# Designing a minibinder against a Cellulomonas STAS domain protein

The target is a STAS domain-containing protein from Cellulomonas.

Target sequence: MTSLSAGDGAGLIRADHAAPHRLVMSGEVDLAVVSTLRRELGVDDDPVRLAQALDGVDEVDMTEVTFADSSALGVIGALVLARQRAGVAPLRVVGAGMPVRSVLEISGMAAFLDLR

Starting binder sequence: RRRRRIRSITLLPTKIGDDDDDGRSTYAFFATVTYVDEDGNDDDLEQELVLVEIEYDDPDDPGVIYKKEYDDDDDYDDDADAAVRAAALEFLSQ

Predicted starting complex, target first:
């Protein structure tokens, strides 16, 4: 292993401390990244519990995402489900690239989102 | 009394945990269920996002844990749950 940049595609999900209502995703977001988020939040792999731990998030920023698989989109799904049940405005998703937007459209999830 | 029927189900399957020591995998299926009025007269289609969780270990002895999140005030819709569960199990059997 020659450098830390061997994980340059490594993903991250974090809350913006200056704007805690935003969840920021970057890099390659997959099951390992989502599992890390769950561990940091102290939740198991139940999507309902994840959404409860992220209560207050109304926006997901994907501008820096280079890859997202179904595990990453599952985070979005968990937030959408919680918001739909609470009867509040749709989750905003900002900066999703064409591949992510396509999956959200094909899966039908885009109907529950404010895609920007 | 049900006044709507399912037009379509679209799945987003996701594996939500690593295989456990027993080899089991847990999947979450976010399903967009599209309904149509029972009479078919509405121009607006109703859509609902449903979550089904399935614990699956192998084709010979599949275990299933069904988990669905309804809000506290809505009626339970057995037909939608059954349809989503069946679609998810069909996906896993491939």
């Amino acid at each position: 292993m020659t450098s830390l940049s061997a994980g340059d595609g490594a993903g991250l999900i974090r809350a913006d401390h200056a704007a805690p209502h935003r969840l920021v995703m970057s890099g390659e977001v997959d099951l390992a990244v989502v599992s890390t988020l769950r561990r940091e939040l102290g939740v198991d792999d139940d999507p309902v519990r994840l959404a409860q731990a992220l209560d207050g998030v109304d926006e997901v920023d994907m501008t820096e995402v280079t890859f997202a698989d179904s595990s990453a989109l599952g985070v979005i799904g968990a937030l959408v489900l919680a918001r739909q049940r609470a009867g509040v405005a749709p989750l905003r998703v900002v900066g999703a690239g064409m591949p992510v937007r396509s999956v959200l459209e094909i899966s039908g999830m885009a109907a529950f989102l404010d895609l920007r | 009394r049900r006044r709507r029927r399912i037009r379509s189900i679209t799945l987003l399957p996701t594996k939500i945990g690593d295989d456990d020591d027993d080899g089991r995998s847990t999947y979450a299926f976010f399903a967009t269920v599209t309904y149509v009025d029972e009479d078919g007269n509405d121009d607006d289609l109703e859509q609902e996002l449903v979550l089904v969780e399935i614990e699956y270990d192998d084709p010979d002895d599949p275990g299933v844990i069904y988990k669905k999140e309804y809000d506290d005030d809505d009626d339970y819709d057995d037909d939608a749950d059954a349809a989503v569960r069946a679609a998810a199990l069909e996906f896993l059997s491939q």

All structures and binding effects described here are computer predictions, not measurements.

1. Problem: What does P62E do in a loop of the starting binder? Solution: It is predicted to strengthen binding. Proline has no lasting contact, whereas glutamate hydrogen bonds to target S70. Binder I65 also settles against target I106 and S107, so both the new bond and a more flexible loop may help. This mutant becomes the template, the design on which further substitutions are made.

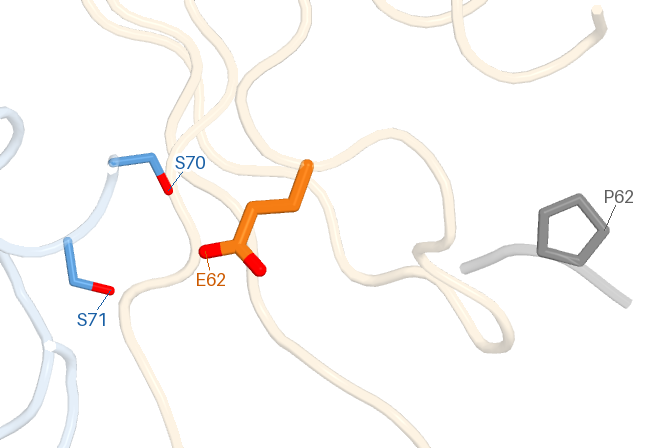
P62E near target S70 and S71, with the old side chain in gray overlaid on the new pose, the new one in orange and target residues in blue. Only one of the repeated predictions is pictured each time, with dashes for its possible hydrogen bonds; the discussion ignores those that don't recur across predictions.

2. Problem: How does L51F/G63L compare with the template? Solution: The pair is predicted to weaken binding. Binder L51 rests against target P47 and L81, but phenylalanine keeps only P47, and binder position 63 loses its faint touch on target S70. The binder shifts, perhaps to accommodate the added bulk, and the template stays.

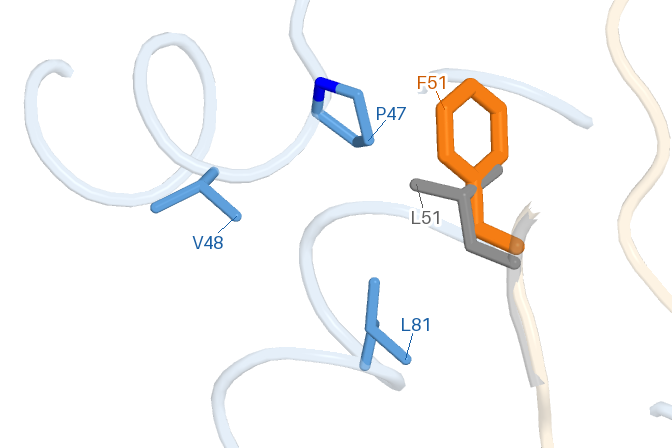
L51F beside target P47, V48 and L81.

3. Problem: What happens with T14N/E53Y? Solution: Predicted binding weakens. Binder T14 lies against target S70 and G74, while the more polar asparagine reaches only S70. Tyrosine removes a negative charge near target D46 but finds no stable partner. Any relief from repulsion appears too small to offset the losses.

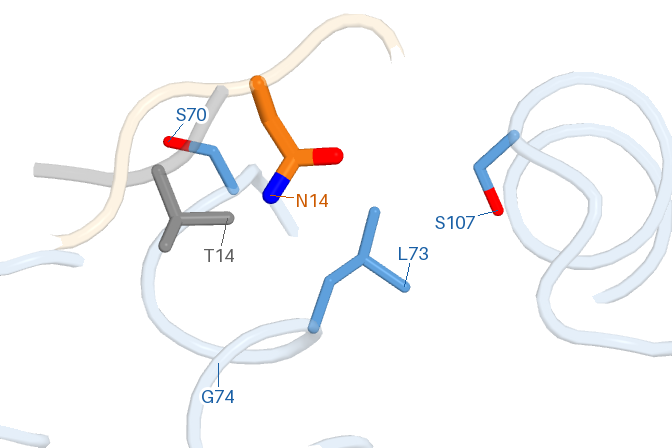
T14N with target S70, L73, G74 and S107.

4. Problem: How does the binder respond to I16Y/F30L? Solution: This mutant is predicted to weaken binding. Tyrosine gives up target D45 but gains a hydrogen bond to the backbone of target G74. Meanwhile, binder F30 covers target G74, G77, A78 and M109, and leucine retains only G77. Glycines leave a flat patch on a helix that suits an aromatic ring, so losing the ring is a plausible, though not isolated, cause.

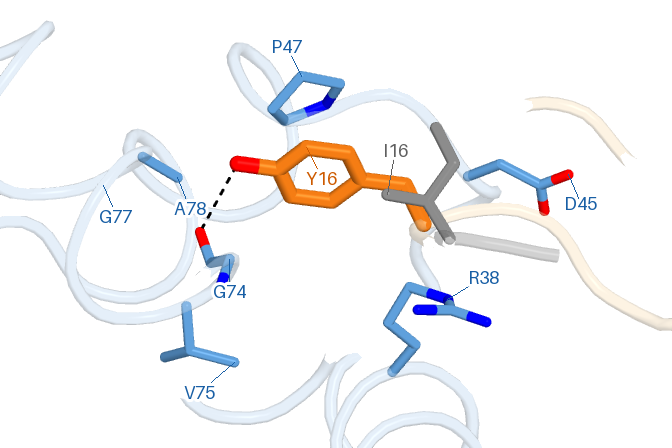
I16Y among target R38, D45, P47 and G74.

5. Problem: What is the effect of G17I/L49Q? Solution: Predicted binding weakens sharply, and no reliable complex emerges. In the template, binder G17 only grazes the target, while binder L49 sits against the hydrophobic target residues V80, L81 and F112. A polar amide probably suits that patch poorly, although replacing a flexible loop glycine could also matter.

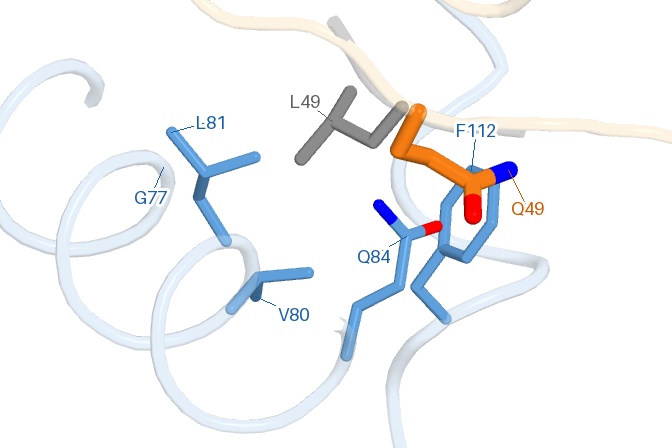
L49Q overlaid on the template's pose, near target V80, L81, Q84 and F112.

6. Problem: Where does Q47E/E48I lead? Solution: It is predicted to weaken binding greatly, leaving the binder's placement uncertain. Binder Q47 only brushes target A111 and F112, and binder E48 is similarly marginal at target Q84 and F112. Such light contacts do not explain so large a loss.

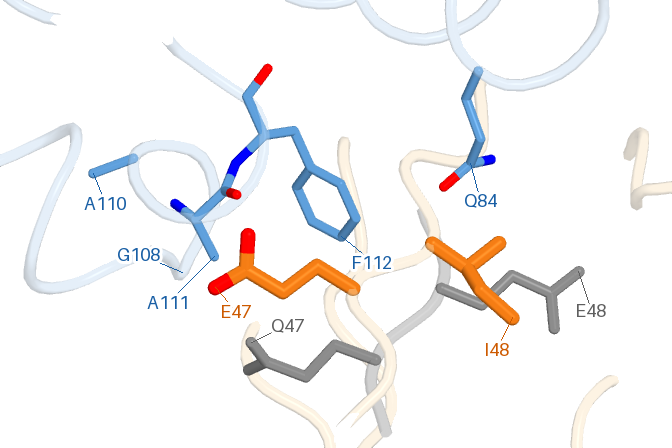
Q47E/E48I overlaid on the template's pose, near target Q84, A111 and F112.

7. Problem: How does K15A/I16M fare? Solution: Modelled binding is far weaker, with no dependable pose. In the template, binder K15 and I16 make backbone hydrogen bonds with target S71 and R38, and together lean on target L31, D45 and P47. Shortening one side chain and making the other more flexible may unsettle this stretch.

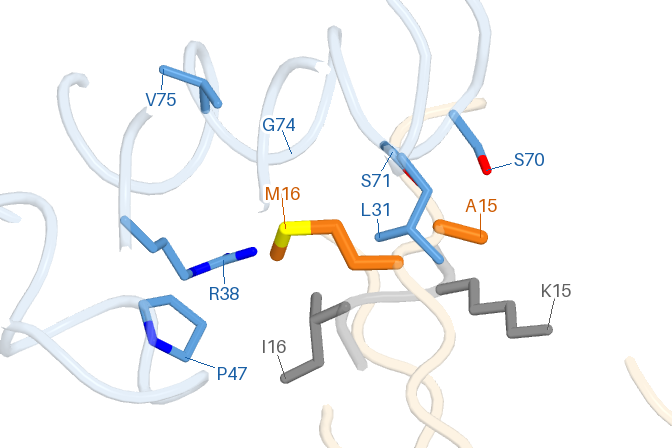
K15A/I16M overlaid on the template's pose, near target L31, R38, P47 and S71.

8. Problem: What does A28I do on the binder's second strand? Solution: This substitution alone is predicted to weaken binding severely. Alanine just reaches target P47, and with isoleucine the binder cannot be placed reliably. There may be too little room for a bulky, branched side chain.

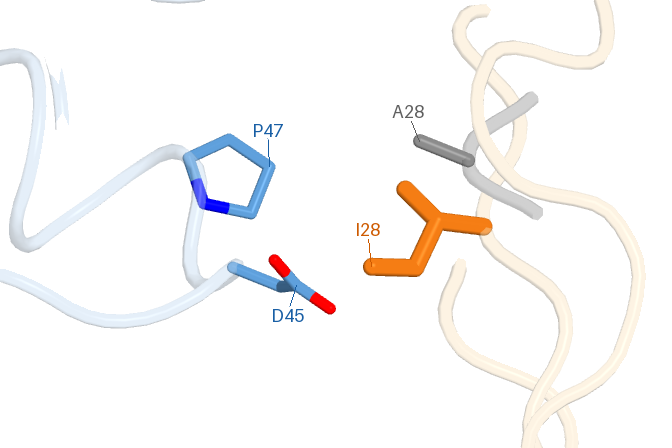
A28I beside target D45 and P47.

9. Problem: What follows from E53L on the third strand? Solution: Predicted binding falls steeply, and the pose becomes uncertain. Binder E53 sits near the like charge of target D46, so the contacts do not explain why removing it hurts. Glutamate may support the binder's own sheet or favor a solvent-exposed spot, which would also fit the mutant containing E53Y.

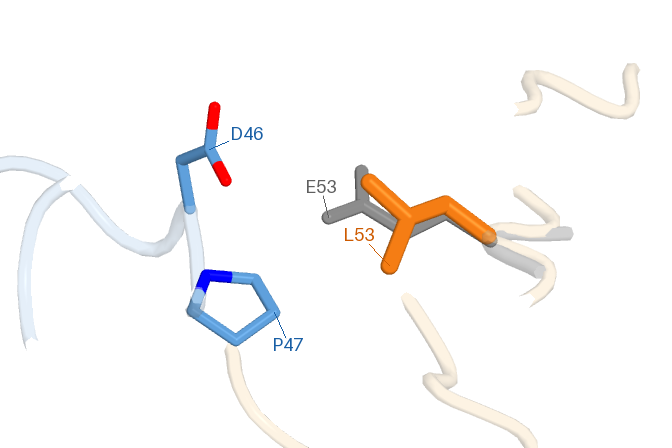
E53L beside target D46 and P47.

10. Problem: How does T10Y on the first strand affect the complex? Solution: It is predicted to weaken binding. Threonine touches target S107, while tyrosine reaches target I106 as well, and binder I65 picks up target V103. These extra contacts do not account for the result; threonine's preference for strands may be worth more than the added reach.

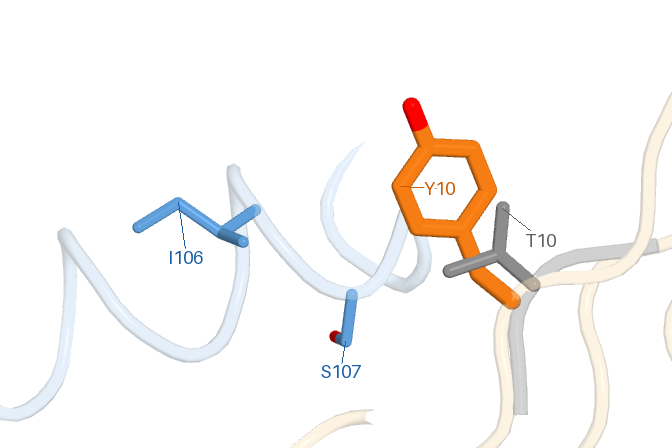
T10Y next to target I106 and S107.

11. Problem: What comes of Q47H/E62K? Solution: Binding is expected to weaken. Histidine, like glutamine, hardly meets target F112, while lysine loses the hydrogen bond from binder E62 to target S70. Lysine's side chain cannot accept a hydrogen bond from serine, which fits the earlier gain from P62E, though histidine may share the blame.

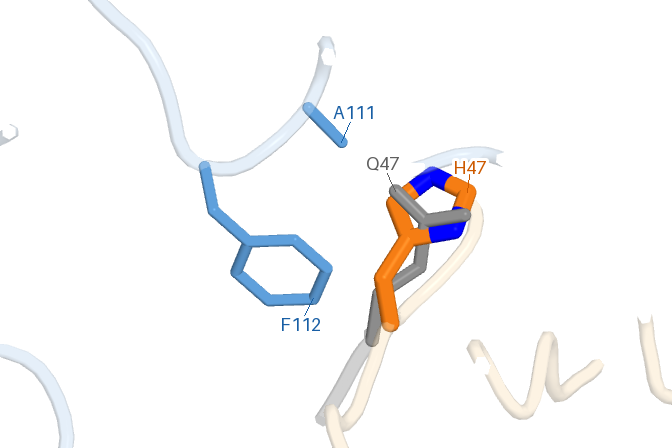
Q47H near target A111 and F112.

12. Problem: What does T32Y/I65V change? Solution: The pair is predicted to weaken binding drastically, and no trustworthy pose remains. In the template, binder T32 hydrogen bonds to the backbone of target S107 and nestles against target G108 and F112, while binder I65 covers target I106 and S107. Tyrosine is probably too long to keep that bond, and valine offers less reach.

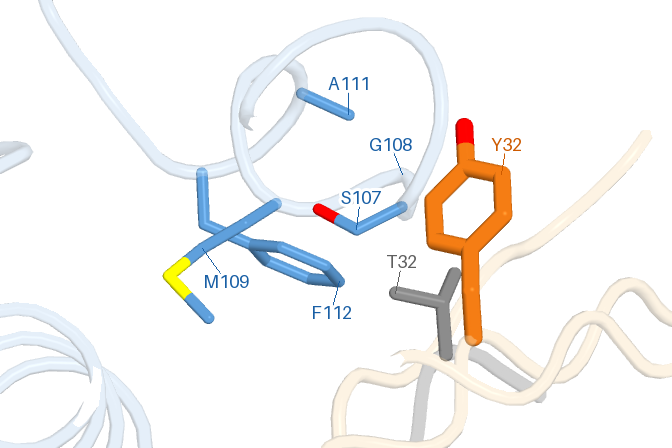
T32Y overlaid on the template's pose, near target S107, G108 and F112.

13. Problem: How do the two aromatic rings of L49F/L51F perform? Solution: Computed binding is much weaker, without a well-defined complex. The two binder leucines together contact target P47, V80, L81 and F112. Phenylalanine is also hydrophobic, so the loss suggests that size and shape matter at one or both positions.

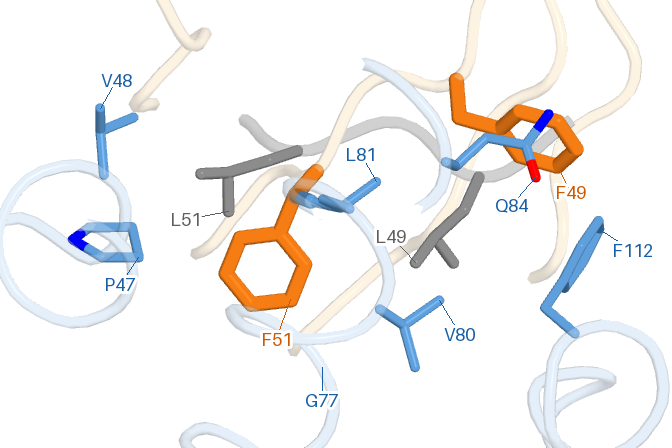
L49F/L51F with target P47, V80, L81 and F112.

14. Problem: What results from T14V/Q47R? Solution: The pair is predicted to strengthen binding. Valine keeps threonine's contacts with target S70 and G74, with a methyl in place of the hydroxyl. Arginine lies against target F112, which glutamine only skims, and binder T32 gains a hydrogen bond to the backbone of target G108. Either substitution could drive the gain, which comes even though binder K15 lets go of target L31 and S71. Both join P62E in the template.

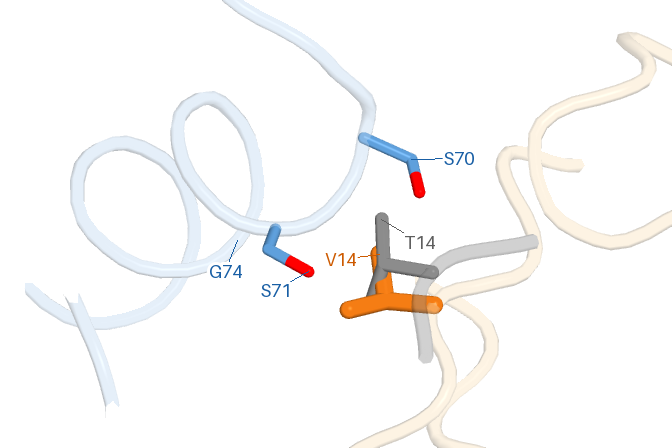
T14V beside target S70, S71 and G74.

15. Problem: What does A28Q do to this template? Solution: Predicted binding weakens, so alanine stays. Glutamine presses against target P47 and hydrogen bonds to the backbone of target D45, but binder V14 loses target S70 and binder I16 loses target D45. As with A28I, a larger residue seems to disturb the surrounding fit.

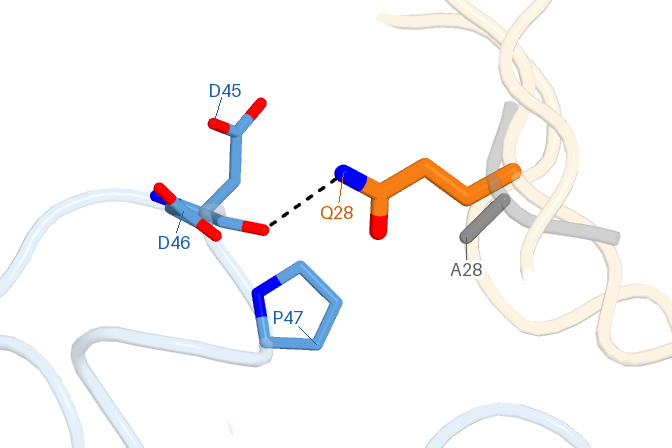
A28Q near target D45, D46 and P47.

16. Problem: How does P13A/I16L turn out? Solution: It is predicted to strengthen binding. Alanine, like proline, makes only glancing contact with target S70. Binder I16 touches just target D45 in this template, whereas leucine also reaches target P47. Its different branching may fit better, although a backbone effect from removing proline cannot be excluded. Both substitutions are kept.

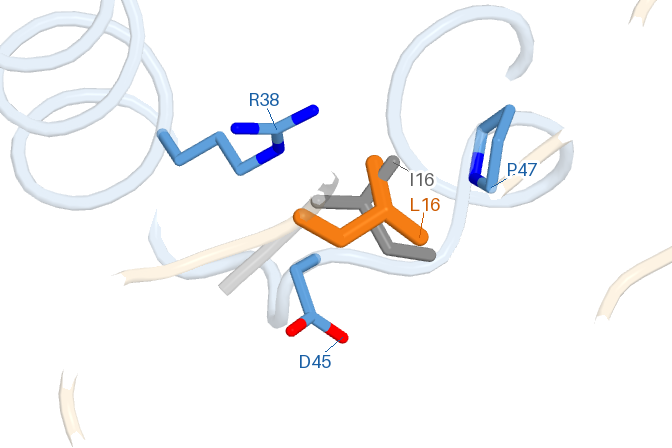
I16L with target R38, D45 and P47.

The best design overall carries P13A/T14V/I16L/Q47R/P62E. It has a confidently modelled interface and is predicted to bind far more strongly than the starting binder.

Final sequence: RRRRRIRSITLLAVKLGDDDDDGRSTYAFFATVTYVDEDGNDDDLERELVLVEIEYDDPDDEGVIYKKEYDDDDDYDDDADAAVRAAALEFLSQ

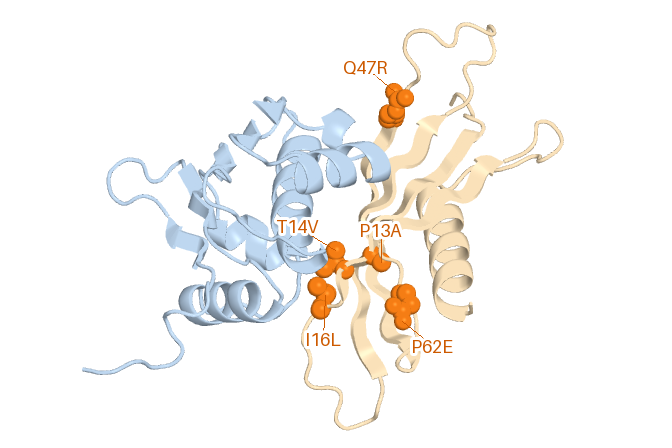
The final complex, with the target in pale blue, the binder in pale orange and the substituted side chains as orange spheres.

What does this target want from a binder? The predictions favor a sheet that lays well-fitted hydrophobic side chains against its helices. Binder F30 supplies an aromatic ring over target G74, G77 and A78, while binder leucines 49 and 51 cover target P47, V80, L81 and F112. Aliphatic residues at binder positions 12, 14, 16 and 65 extend that surface, and the small hydroxyl-bearing binder T32 bonds to the target backbone at S107 and G108. Arginine at binder position 47 reaches target F112. Glutamate is favored at binder position 62, although its bond to target S70 is not a steady feature of the final model.

The predictions argue against enlarging binder A28, putting tyrosine at position 10, or making E53 hydrophobic merely to remove an apparent charge conflict. With less certainty, since these substitutions come in pairs, they also discourage shrinking binder F30, making L49 polar, or placing aromatic rings at positions 32, 49 and 51.